# Mutating a minibinder against DofB

The starting design was a 64-residue minibinder that laid two helices against the DofB protein from Myxococcaceae. All structures and outcomes here were computed, and none was measured in a laboratory.

Target sequence: MSATYQSELIDRVLFSRWHNPPTKDDVQAIMAQMEDATQRLGQNVLYIASISPKAKVPDATERAHLNQMVAEGRRYCEQSWLVYEGTDLQHNLQRVIISGVLILTRTFDNYLSVAKSADAIVKDVSTALKKDASGIFRQARDRGLIA

Starting binder: MRKLTFEEKARVYERVRREGIELILDYLRKGKKITPEVAKVIRLLFESYGKAFDRALEEYLREQ

Predicted complex (target, then binder):
Amino acid sequence: MSATYQSELIDRVLFSRWHNPPTKDDVQAIMAQMEDATQRLGQNVLYIASISPKAKVPDATERAHLNQMVAEGRRYCEQSWLVYEGTDLQHNLQRVIISGVLILTRTFDNYLSVAKSADAIVKDVSTALKKDASGIFRQARDRGLIA
Amino acid sequence: MRKLTFEEKARVYERVRREGIELILDYLRKGKKITPEVAKVIRLLFESYGKAFDRALEEYLREQ
Repeated sequence: MSATYQSELIDRVLFSRWHNPPTKDDVQAIMAQMEDATQRLGQNVLYIASISPKAKVPDATERAHLNQMVAEGRRYCEQSWLVYEGTDLQHNLQRVIISGVLILTRTFDNYLSVAKSADAIVKDVSTALKKDASGIFRQARDRGLIA
Repeated sequence: MRKLTFEEKARVYERVRREGIELILDYLRKGKKITPEVAKVIRLLFESYGKAFDRALEEYLREQ
């Protein structure tokens, strides 16, 4: 298990929990995991990234890795969510920043969303799965993949 | 879905910048320090919107 993150596919949803910004190797590992999951499932996955409140703010190099991950992930993911659950300035500002960028660049594309809690996205994930995701989220929480 | 006009993008930029500044001011009013990590995110707020706004302006100018 990487010190940076942990991830697990539950049903059709790839959950990841990030304790620090991804490295280039982490991007490659997540892409490989997504590709493998789509091959096994015969369809694209849903992706949820939960960001630990203690994770560092990414620097410019780390933001480039994140941008690459978002861009490359479209090949394997139908829809993605970023969950920043912290109540401090770091998470509050990152949610504001990301939400604005998404409106400015992706108003016509619902591929990536940002949320303040996993509970806030259960309904949207259920819609994308076409079934109730509550049990899937409970499993992810029990495994430490979301808060 | 229609593309946002330049005016609509400018309104989003202003709203997000204002919200971000209000969050920073609230943080400071609580007597909290600007640590290196806090400084990173403050810089990110201003850097991100400068780039996005410049791109939106360039698109507008090309379409005139």

The binder's first helix followed a largely hydrophobic helical stretch of the target, from L89 to L104. Its second helix set V41, L44 and L45 around target L93 and I97, while binder E37 and K40 hydrogen-bonded to the backbone of V57 in a target loop.

## V12L and Y49K

Given V12L and Y49K, the variant was expected to bind far less well than the starting baseline. In the first helix, V12 had touched target I103 and L104; in the second, Y49 had no consistent partner. The variant could not be placed reliably, so contacts could not explain the loss.

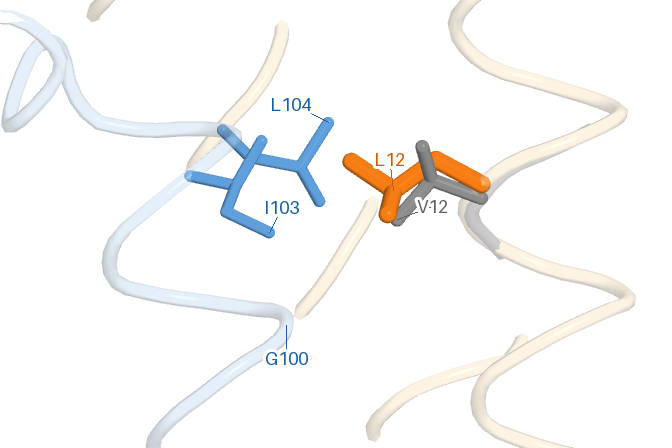
V12L near target G100, I103 and L104, with the old side chain gray, the new one orange and target residues blue. Only one of the repeated predictions is pictured each time, with dashes for its possible hydrogen bonds; the text follows the consensus of the predictions, so the two can differ.

## V16K

V16K was predicted to benefit binding greatly and became the baseline. Valine in this first-helix position had rested on target V96. The longer lysine reached target S99 and G100 and hydrogen-bonded to S99, plausibly supplying a polar anchor. Binder Y49 and A52 also gained contacts with target V96 and L104, respectively.

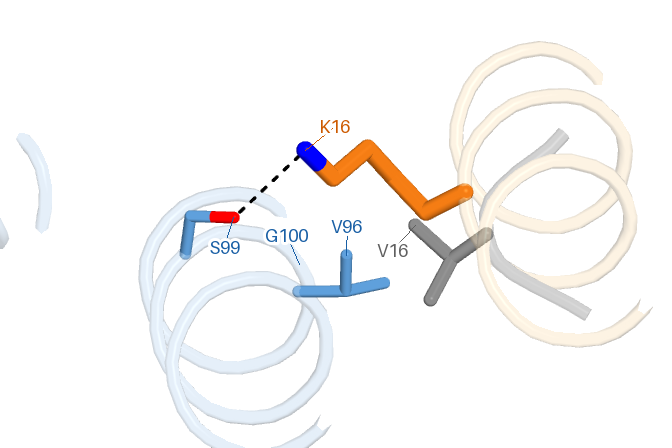
V16K with target V96, S99 and G100.

## I24Y and Y49F

Set against the baseline, the I24Y and Y49F variant showed superior predicted binding, and both mutations were kept. Position 24, in the first helix, switched from target L93 to L89. Phenylalanine at 49 lost tyrosine's hydrogen bond to the target V96 backbone but still covered V96, I97, G100 and V101, a nonpolar patch that may suit a ring without a hydroxyl. This comparison could not divide the credit.

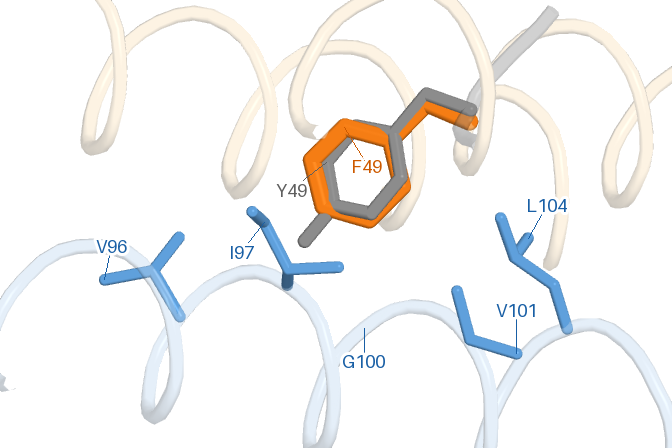
Y49F with target V96, I97, G100 and V101.

## K16Y and A52Q

Together, K16Y and A52Q were likely a setback. Tyrosine spread over target V96, S99, G100 and I103 but lacked lysine's hydrogen bond. In the second helix, Q52 added target V101 to alanine's contact with L104. Either the missing bond or a polar amide on nonpolar surface could have been responsible.

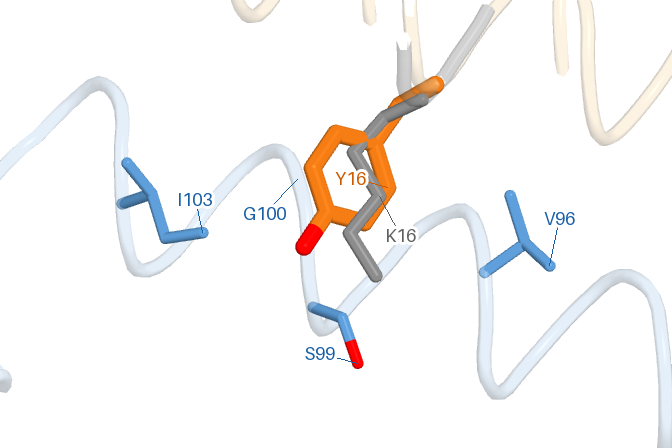
K16Y with target V96, S99, G100 and I103.

## Y27H

Y27H probably left modelled binding about as tight, and the baseline stood. Either ring at this first-helix position lay against target L89, suggesting some tolerance, although binder K40 lost its hydrogen bond to target V57.

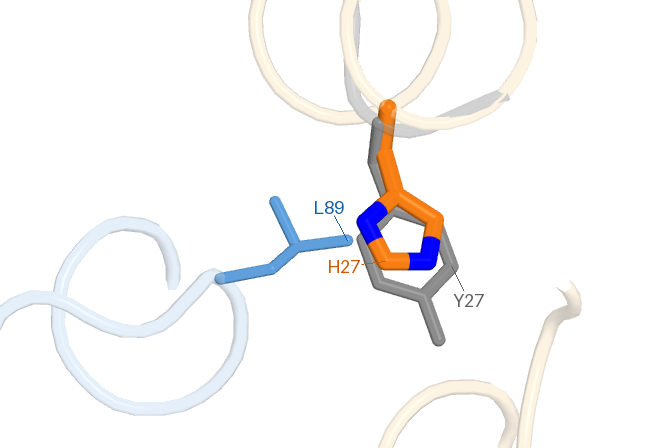
Y27H with target L89.

## L44D

With L44D, binding was expected to fall short of the baseline. Leucine had nestled against target R63 and I97, whereas the short, charged aspartate found no lasting partner. Hydrogen bonds to target S99 and V57 also vanished, and new packing elsewhere apparently did not compensate.

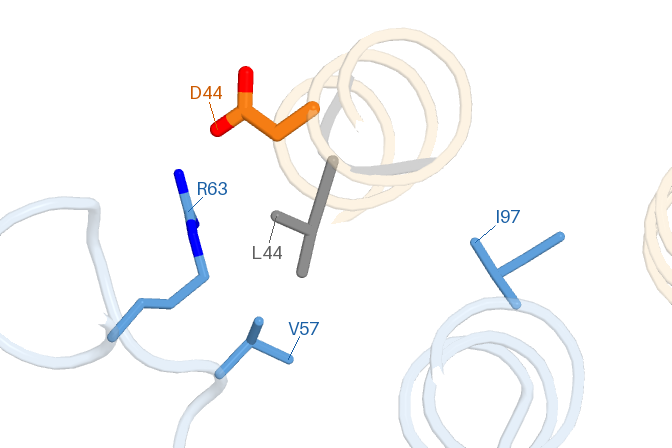
L44D with target V57, R63 and I97.

## V41T and L44E

V41T with L44E was predicted to be highly detrimental to binding. Threonine kept valine's contact with target V57 but lost Q90 and L93, while glutamate only grazed target A60 and R63. Making this hydrophobic face of the second helix more polar probably loosened its fit.

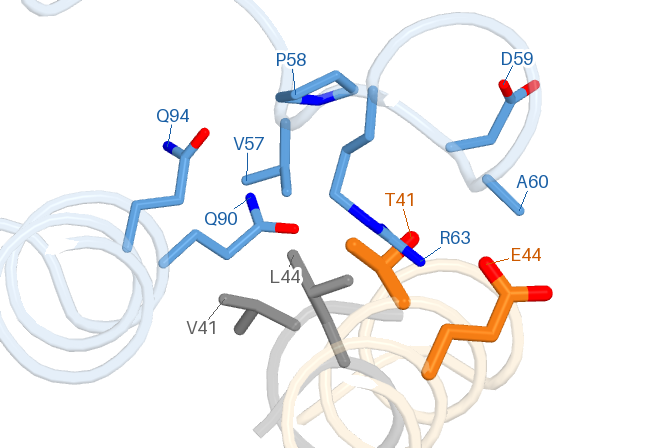
V41T and L44E with target V57, A60, R63 and Q90.

## L4V

Compared with the baseline, L4V gave inferior computed binding. Leucine, in the binder's opening loop, had reached target F108, while valine seemed too short to hold any contact. Binder V12 also lost touch with target L104.

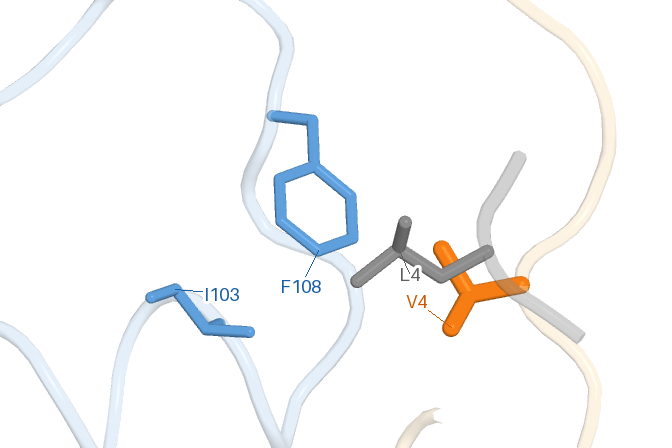
L4V with target I103 and F108.

## G20Q

G20Q was likely a major setback. Glycine in the first helix had only brushed target L93 and V96; glutamine pressed against L93 and I97. Both hydrogen bonds to target V57 disappeared, as did binder Y24's contact with target L89, suggesting that the added bulk displaced the binder.

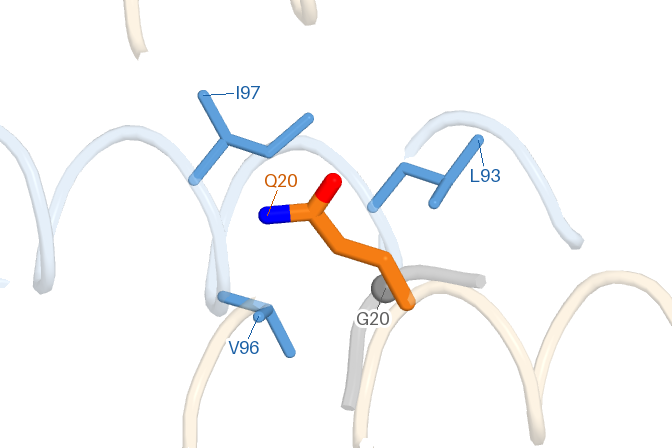
G20Q with target L93, V96 and I97.

## L44E

L44E alone left the binder holding much less tightly in the prediction. Glutamate formed a salt bridge with target R63 but gave up leucine's contact with I97, and binder E37 lost its bond to target V57. As with aspartate, a charge seemed a poor substitute for hydrophobic packing.

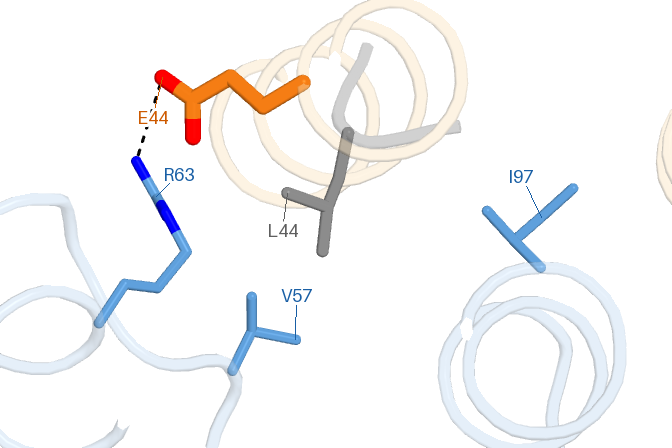
L44E with target V57, R63 and I97.

## F49Y

Given F49Y, binding was expected to fall far below the baseline. Tyrosine regained its hydrogen bond to the target V96 backbone and lay against I97, G100, V101 and L104. This reversal isolated the hydroxyl, whose burial may have cost more, through crowding or lost hydration, than the bond repaid.

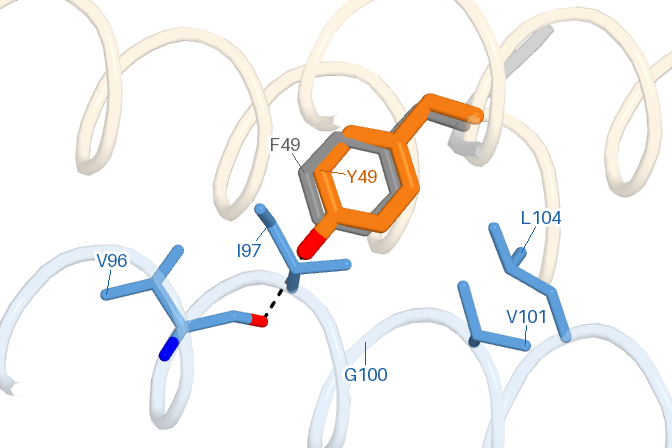
F49Y with target V96, I97, G100, V101 and L104.

## K16Y and K40M

Applied together, K16Y and K40M were predicted to harm binding. Tyrosine again exchanged the bond to target S99 for broader packing, and methionine touched target V57 without lysine's hydrogen bond. A salt bridge from binder E47 to target R63 also went. These polar losses may explain the result, though neither mutation was isolated.

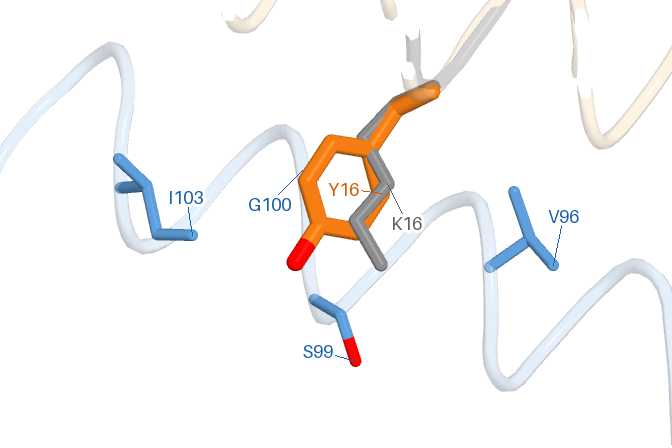
K16Y with target V96, S99, G100 and I103.

## E19H and L23M

Against the baseline, the E19H and L23M variant was inferior in modelled binding. Both positions lay in the first helix. Histidine kept glutamate's contact with target V96, and methionine added V96 to leucine's contacts with target N92 and L93. The contacts offered no clear reason for the decline.

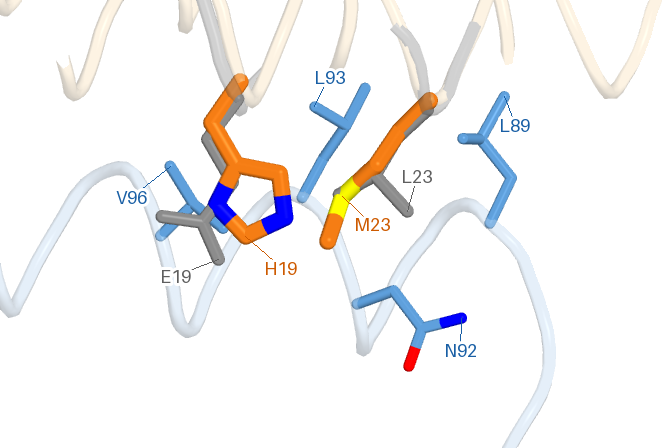
E19H and L23M with target L89, N92, L93 and V96.

## K16H

K16H was likely a large step backward. Histidine touched target V96, S99 and G100 without hydrogen-bonding to S99, and the salt bridge between binder E47 and target R63 was lost. Like valine and tyrosine, histidine apparently could not replace lysine's flexible reach and terminal amine.

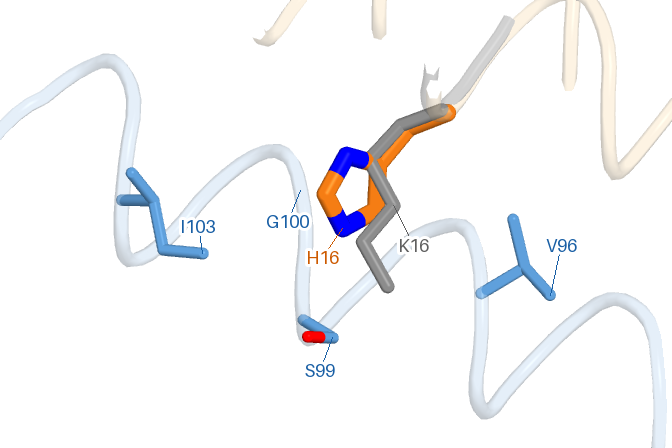
K16H with target V96, S99, G100 and I103.

## L4K and E37W

L4K and E37W probably left modelled binding much looser than the baseline's. Lysine lay against target I103, whereas leucine had reached F108. Tryptophan covered target K56, V57 and Q90 but lacked glutamate's hydrogen bond to the V57 backbone. Either that loss or the new charge beside a hydrophobic residue could have contributed.

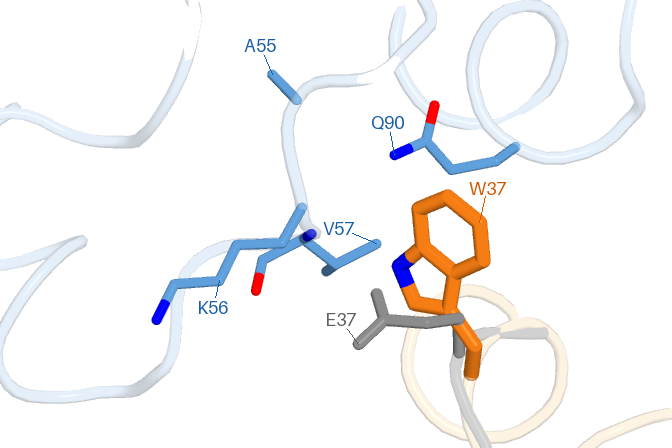
E37W with target A55, K56, V57 and Q90.

## F49L

Given F49L, the variant was expected to surpass the baseline in binding, and the mutation was kept. Of phenylalanine's contacts with target V96, I97, G100 and V101, leucine retained only G100, while binder K16 gained target V96. The reduced packing did not itself explain the gain, but a smaller nonpolar side chain may have let the helices settle more comfortably.

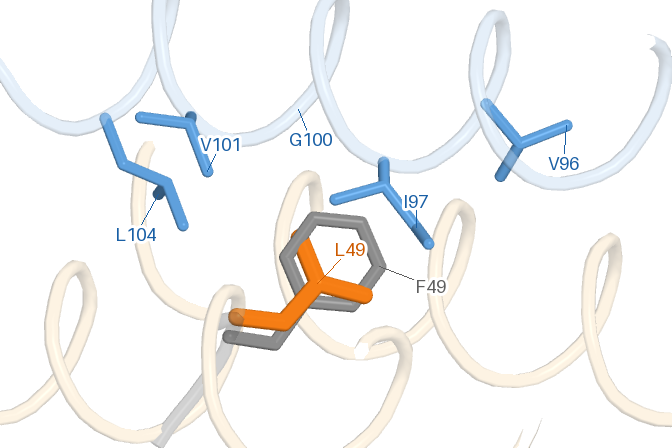
F49L with target V96, I97, G100, V101 and L104.

## The final design

The best design overall differed from the start by V16K, I24Y and Y49L. It was predicted to bind far better than the start, with a confidently modelled interface.

Final binder: MRKLTFEEKARVYERKRREGIELYLDYLRKGKKITPEVAKVIRLLFESLGKAFDRALEEYLREQ

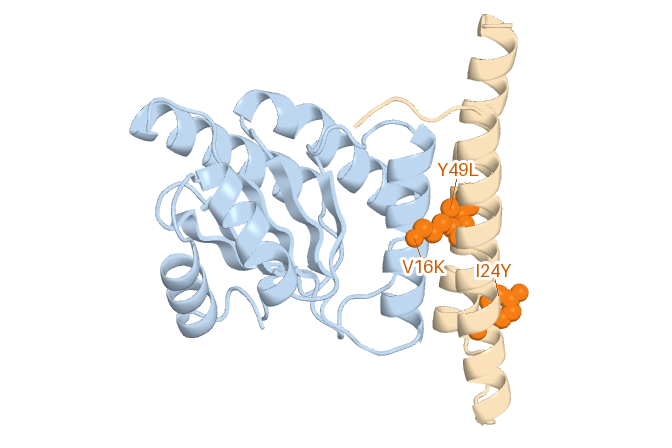
The final complex, with the target pale blue, the binder pale orange and the side chains that differ from the start as orange spheres.

## What DofB wants from a binder

The predictions favored mostly nonpolar packing along the target helix from L89 to L104, supplied by binder V12, L23, Y24, V41, L45 and L49. Position 49 did best with leucine, then phenylalanine, then tyrosine. Leucine also outperformed valine at position 4 and both acidic residues at 44, while position 27 accepted tyrosine or histidine.

Beside this packing, the favored designs held a few polar anchors: lysine at 16 bonded to target S99, and binder E37 and K40 bonded to the target V57 backbone. The predictions argued against rings at 16, bulk in place of G20, a negative charge at 44 and a hydroxyl at 49, even where the new side chain made a salt bridge or hydrogen bond.